A glutamate on one strand of the target, a bacterial DUF2283 domain-containing protein, was contacted by all three CDR loops of the starting nanobody. All structures and effects described here came from computational prediction and may not reflect real binding.

Target sequence: MNISYDKQADAMYIRFQEDKVEKTIKIQEGIIIDINSNGNLLGIELLDVSLKMPLESLSHIGFDFPIEKHKTLTSA

Starting nanobody: QVQLQESGGGSVQAGGSLTLSCAASGYTISHYNNGWFRQAPGKENEGVAAIRRYDGKTTYADSVKGRFTISRDNAKDTVYLRMNSLKPEDTAIYYCASGRGYGLKTFSNDYWGQGTQVTVSS

A model of the two together, with the target as the first chain:
Amino acid sequence: MNISYDKQADAMYIRFQEDKVEKTIKIQEGIIIDINSNGNLLGIELLDVSLKMPLESLSHIGFDFPIEKHKTLTSA
Amino acid sequence: QVQLQESGGGSVQAGGSLTLSCAASGYTISHYNNGWFRQAPGKENEGVAAIRRYDGKTTYADSVKGRFTISRDNAKDTVYLRMNSLKPEDTAIYYCASGRGYGLKTFSNDYWGQGTQVTVSS
Repeated sequence: MNISYDKQADAMYIRFQEDKVEKTIKIQEGIIIDINSNGNLLGIELLDVSLKMPLESLSHIGFDFPIEKHKTLTSA
Repeated sequence: QVQLQESGGGSVQAGGSLTLSCAASGYTISHYNNGWFRQAPGKENEGVAAIRRYDGKTTYADSVKGRFTISRDNAKDTVYLRMNSLKPEDTAIYYCASGRGYGLKTFSNDYWGQGTQVTVSS
């Protein structure tokens, strides 16, 4: 997952995965979701971010994953 | 399958005008934000202009404001950059790009063209 912010454009993008956009949905002004051909979430675009939240809140990100981590067969 | 192809580059005298075109194929251009970027010899790639999907809002680099205009024709899957009052410092390879992110940063973009040379002589 990658989160990026362009200060000059005042736009944020949250990237969940890389794929071709099949459908883009404007939920409301400045909130857009991107969906692939399988119906899976590719990302979320936030526009006019400074009008929606204090930019200082972008300096801290917390993740709470209550699901217990399990060892997988994948190697690094 | 996904392609962006720039055209309209060339040489012009300072104070002149050029219009760049970017034809998209293999995807629906209106699903993406679009932008123009440039790289001058010995300099880093910089965002020049961007146009937002849905409402067509635009953002420009300070160095080109009032001189350059980005536009988009969704029916032709084509993005344009009209450049007026050209200066020698505008000399660069110009790239068009499409991205899920809006802005002037390279990380906003998913697809890139191969570039077209613009040369402005004094």

Residues were numbered sequentially along each chain, without an antibody scheme. The glutamate, target E45, met binder N33 (CDR1), R53 (CDR2) and the backbone of Y102 (CDR3). Replacements were made in the nanobody, and each mutant was compared with its parent, the best design up to that point.

With L104Y/D110W, the predicted verdict for binding was severe impairment. In the parent's CDR3, L104 lay against target Q8 and hydrogen-bonded through its backbone to target D6, while D110 formed a salt bridge with target R15. The mutant had no reliable pose. Lost charge pairing or added bulk could have been responsible.

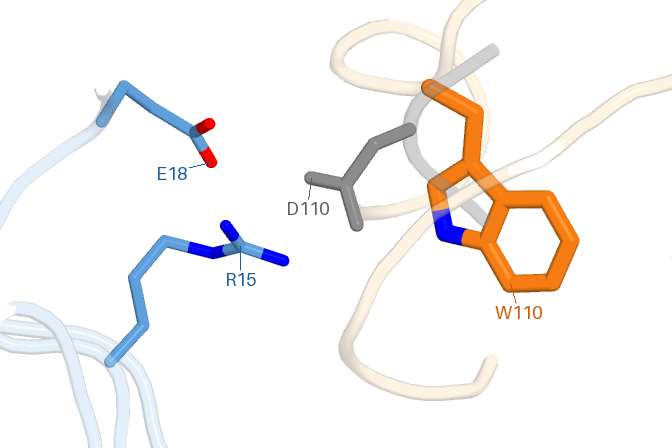
D110W near target R15 and E18, with the old side chain gray, the new one orange and target residues blue. In every panel, a dashed line is a polar contact in that particular model; the text follows the consensus of the predictions, so the two can differ.

The G103N/K105Q mutant was classified as strongly affinity-reducing in the prediction. In CDR3, G103 had grazed target D6 and A9, and K105 had packed against and backbone-bonded to target D6. The mutant could not be placed confidently. Replacing glycine may have strained the loop, although neither change was isolated.

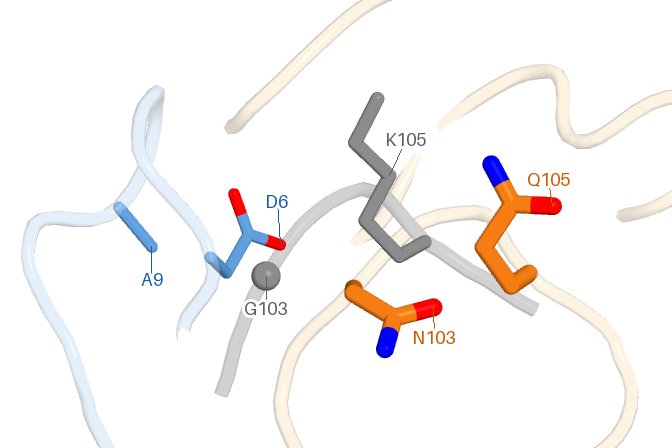
K105Q and G103N with target D6 and A9.

L104R came out behind the parent in predicted binding. Arginine kept neither of the leucine's contacts and found no steady partner, despite the acidic target D6 nearby. The bond from binder N33 to target E45 and the salt bridge from binder R52 to target D48 also disappeared, suggesting a disturbance beyond the loop.

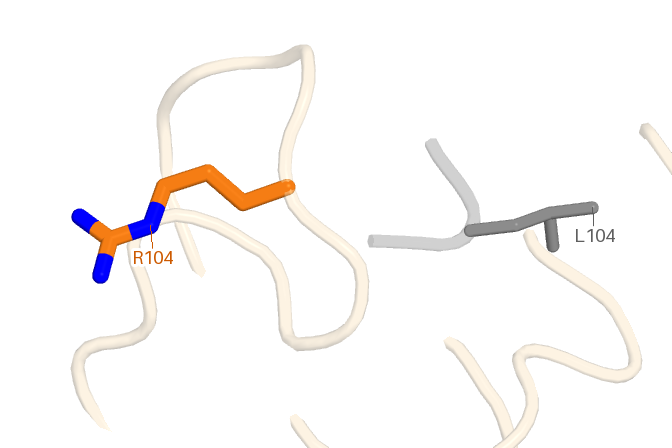
L104R, with the old binder laid onto the new pose and no target residue close enough to draw.

Under Y102V, modelled binding was worse. The CDR3 tyrosine had covered target A9, A11 and L47 and bonded to target E45 through its backbone. Valine made no lasting contact, probably being too short for this nonpolar patch, and CDR1 lost bonds to target K20 and V21.

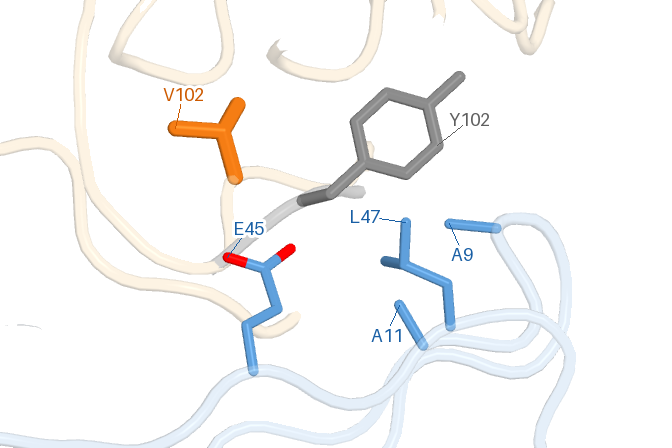
Y102V with target A9, A11, E45 and L47.

Incorporating R53T was predicted to reduce affinity sharply. The arginine had bridged target D34 and E45 and hydrogen-bonded to target T24. Short, neutral threonine offered neither the reach nor the charge for this acidic pair, which plausibly explained the absence of a dependable pose.

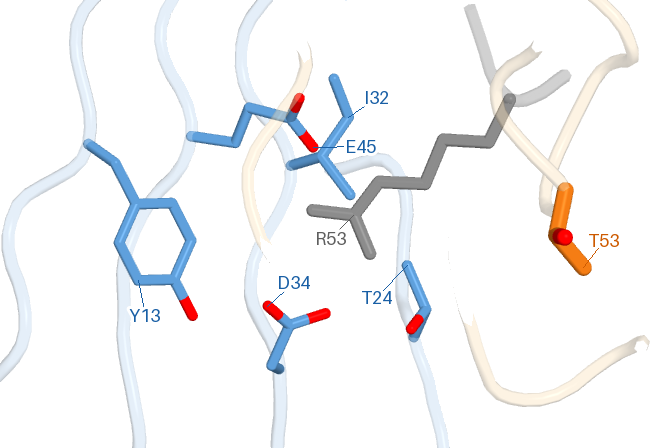
R53T with target T24, D34 and E45.

R100A/L104Y left the computed hold on the target looser. R100, in CDR3, had packed against target Y13, V21 and D34, paired with target E18 and bonded to the backbone of target Q17 and L42. Alanine retained only the Y13 contact, Y104 merely brushed target S4, and the pose shifted. Either replacement could have contributed.

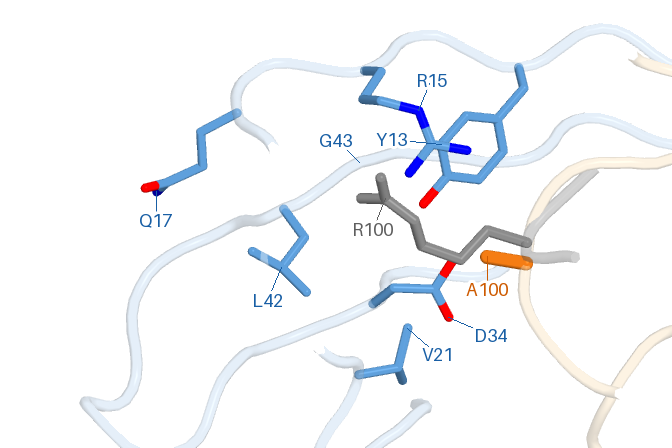
R100A with target Y13, R15, Q17, V21, D34 and L42.

For Y54S/G101L, the predicted verdict was improvement, and this mutant became the parent. In CDR2, serine gave up the tyrosine's hydrogen bonds to target T24 and its packing on target K26 and I32. In CDR3, where glycine had scarcely reached the target, leucine rested on target S4, A11, M12 and Y13. CDR1 also gained contacts with target K20, V21 and E22. Covering the largely nonpolar strand surface may have outweighed the losses, but the replacements were not separated.

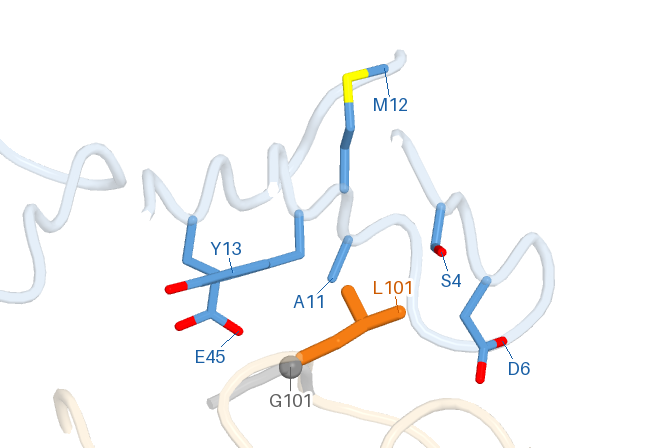
G101L with target S4, A11, M12 and Y13.

Prediction classed the F107Y/Y111M mutant as strongly affinity-reducing. In CDR3, F107 had leaned on target S4, while Y111 only skimmed target D19 and K20. No credible pose remained, a larger effect than these modest contacts could explain.

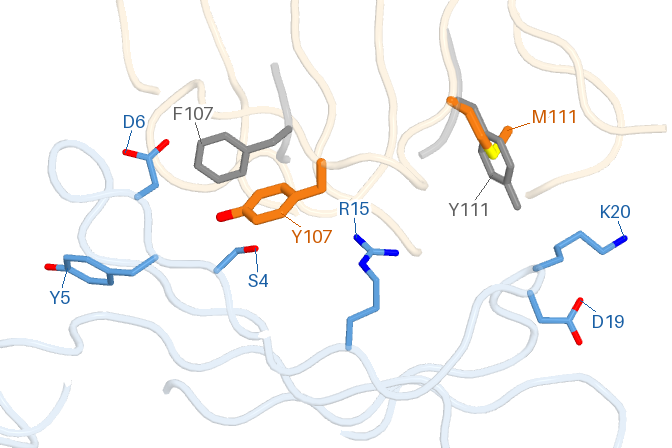
F107Y and Y111M, laid onto the earlier pose, with target S4, D6, R15, D19 and K20.

F107Q fell far behind the parent in modelled binding. Glutamine only grazed target S4 and R15, and binder N33 lost its bond to target E45, although binder Y102 and K105 gained interactions. The phenyl ring may have supported the shape of CDR3, a role these contacts could not establish.

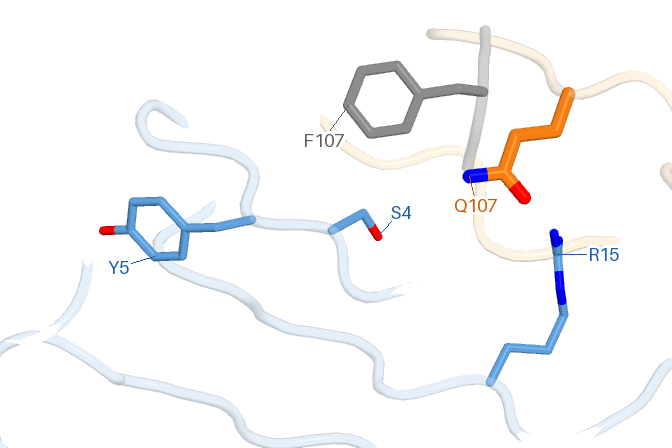
F107Q with target S4, Y5 and R15.

Under L101N, binding was expected to be worse. Asparagine hydrogen-bonded to target S4 and R15 and still touched target Y13, but abandoned target A11 and M12. For two side chains of similar size, this suggested that nonpolar coverage was worth more here than added hydrogen bonds.

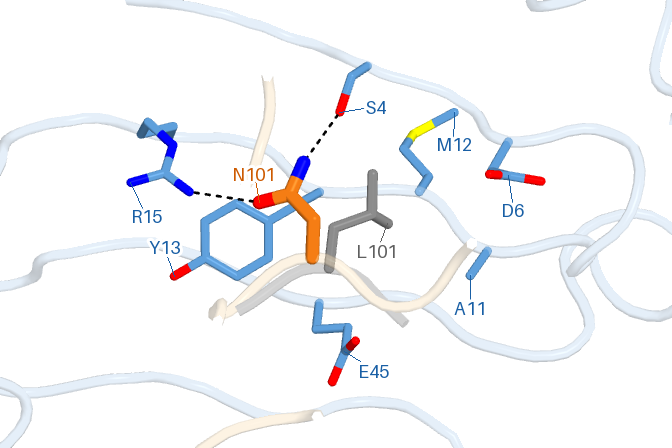
L101N with target S4, A11, M12, Y13 and R15.

Incorporating H31N/R100K was predicted to boost affinity, and both replacements were carried forward. In CDR1, N31 preserved the histidine's packing on target V21 and T24 and its bond to the backbone of target E22, but not that to V21. K100 stayed against target Y13 and V21 and bonded to the backbone of target D19, relinquishing the arginine's hydrogen bonds and its salt bridge with target E18. With more contacts lost than gained, the reason for the benefit was unclear.

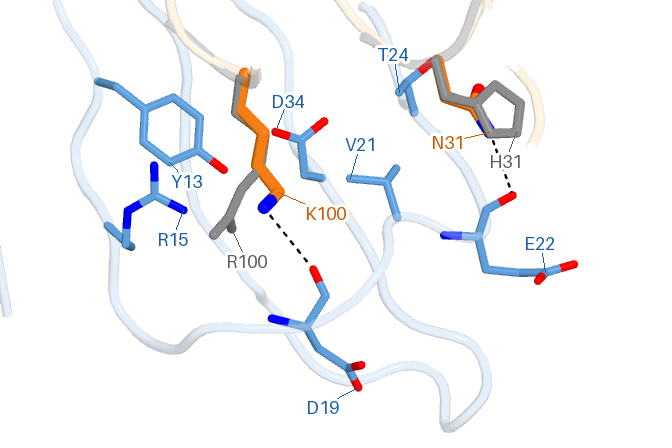
R100K and H31N with target Y13, D19, V21, E22 and T24.

Y32E/S108K left the predicted hold much looser. Y32, in CDR1, had packed on target V21 and bonded to its backbone, whereas S108, in CDR3, had hardly met target D6. The mutant lacked a trustworthy pose. Placing a carboxylate beside the valine, near target D19, was one possible cause.

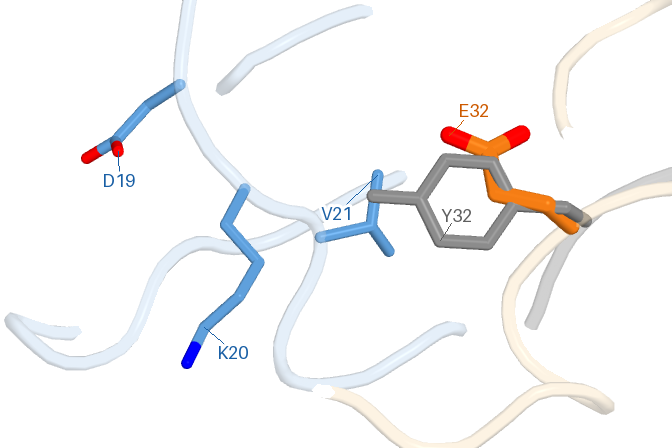
Y32E with target D19, K20 and V21.

With R53H, the computed verdict was severe impairment. The salt bridges to target D34 and E45 gave way to an uncertain pose. Histidine, like threonine, was shorter than arginine and probably uncharged, reinforcing the inference that this site required a long cation.

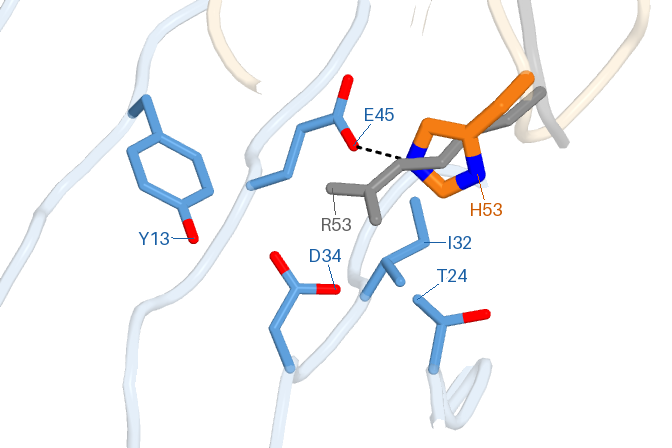
R53H with target D34 and E45.

The Y111N mutant was classified as strongly affinity-reducing by prediction. Although the tyrosine had only brushed target D19 and K20, asparagine yielded no confident placement. The contacts did not account for this; the ring may instead have stabilized the base of CDR3.

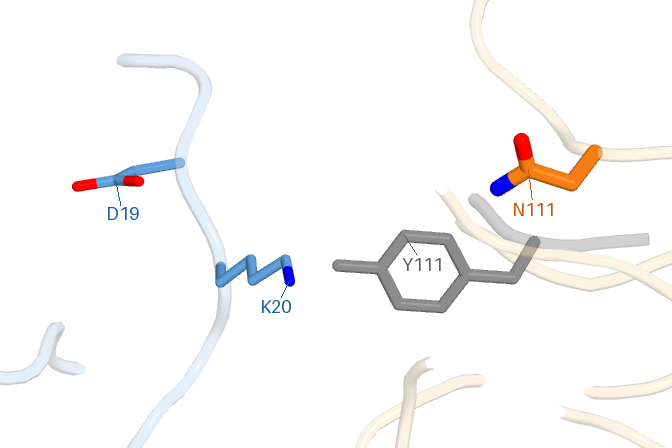
Y111N with target D19 and K20.

N31H/D110A came out far behind the parent in computed binding. Histidine still packed on target V21 and T24 but lacked the bond to target E22, and alanine forfeited the salt bridge with target R15. Because earlier parents had tolerated H31, D110A was the likelier cause, though it was not examined alone.

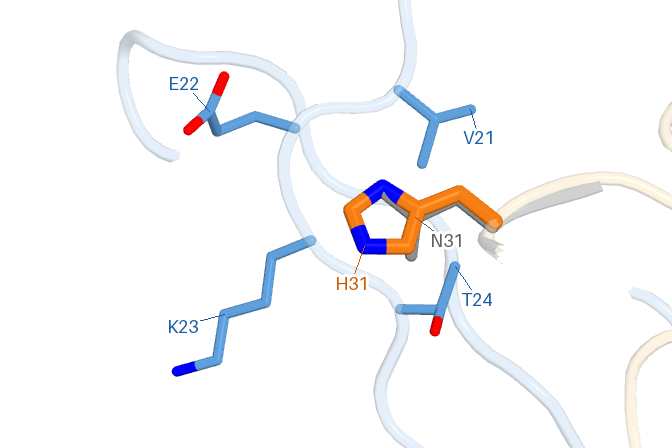
N31H with target V21, E22 and T24.

Under Y32H/L104Y, predicted binding was much worse. Y32 had engaged target V21, and the L104 backbone had bonded to target D6, but the mutant gave no reliable arrangement. Both positions had featured in earlier setbacks, and their contributions could not be separated.

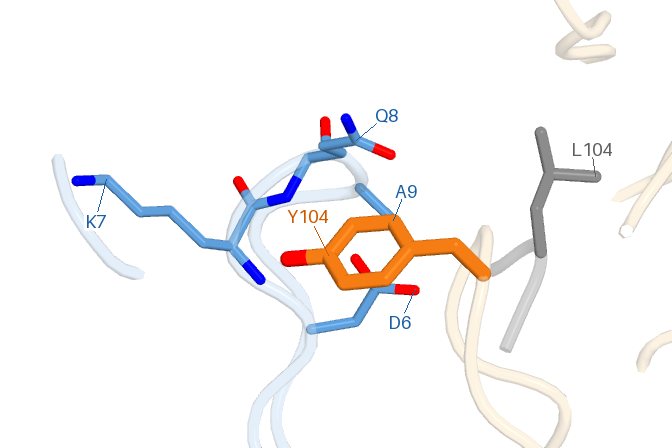
L104Y, laid onto the earlier pose, with target D6, K7, Q8 and A9.

Incorporating N33S/F107I was expected to reduce affinity greatly. Serine lost the asparagine's hydrogen bond to target E45, and isoleucine lost the phenylalanine's packing on target S4. Neither found another steady partner, perhaps because both were shorter than the residues they replaced.

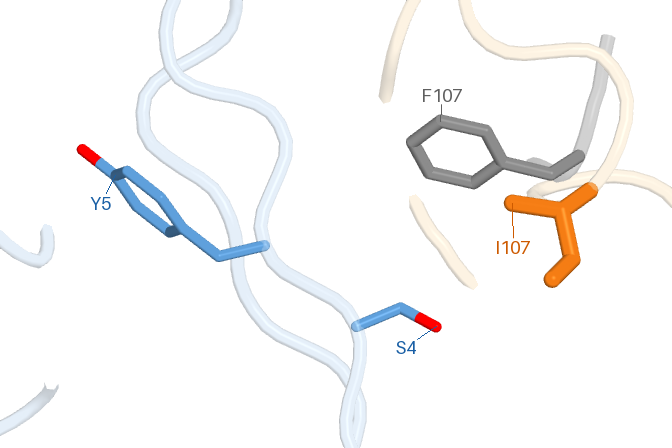
F107I with target S4 and Y5.

K105N left the modelled hold tighter and was retained. Lysine had only packed against target D6, whereas asparagine also hydrogen-bonded to it. The short amide apparently suited this aspartate, even though binder R52 lost its salt bridge with target D48, binder L104 its bond to target D6, and binder F107 its contact with target S4.

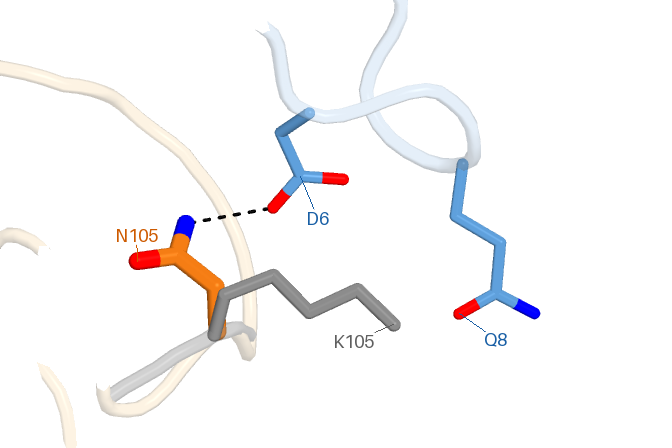
K105N with target D6 and Q8.

The best design overall was H31N/Y54S/R100K/G101L/K105N, which had a confidently modelled interface and far better predicted binding than the starting nanobody.

Final nanobody: QVQLQESGGGSVQAGGSLTLSCAASGYTISNYNNGWFRQAPGKENEGVAAIRRSDGKTTYADSVKGRFTISRDNAKDTVYLRMNSLKPEDTAIYYCASGKLYGLNTFSNDYWGQGTQVTVSS

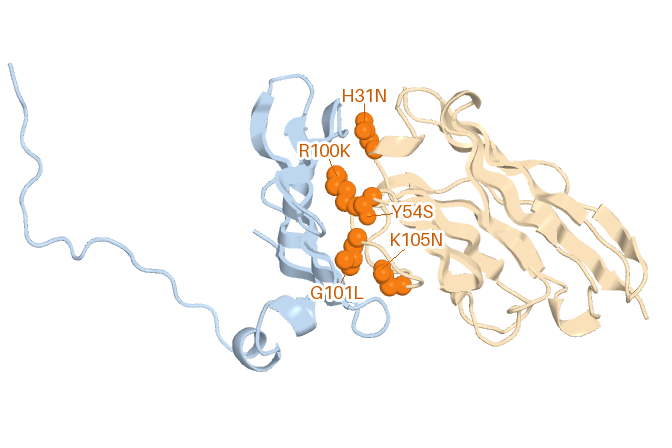
The final complex, with the target pale blue, the binder pale orange and side chains that differ from the start as orange spheres.

Overall, the predictions favored arginine at binder position 53 against target D34 and E45, leucine at 101 over target A11, M12 and Y13, tyrosine at 102 beside target A9, and asparagine at 105 against target D6. On evidence from paired replacements only, they also favored Y32 on target V21, N33 at target E45, D110 opposite target R15, and a long basic residue at 100 along target Y13. They disfavored short, neutral residues at the acidic pair, a polar amide at 101, valine at 102, and arginine in place of L104. Replacing F107 or Y111 was also unfavorable in every mutant examined, although neither ring made much contact with the target.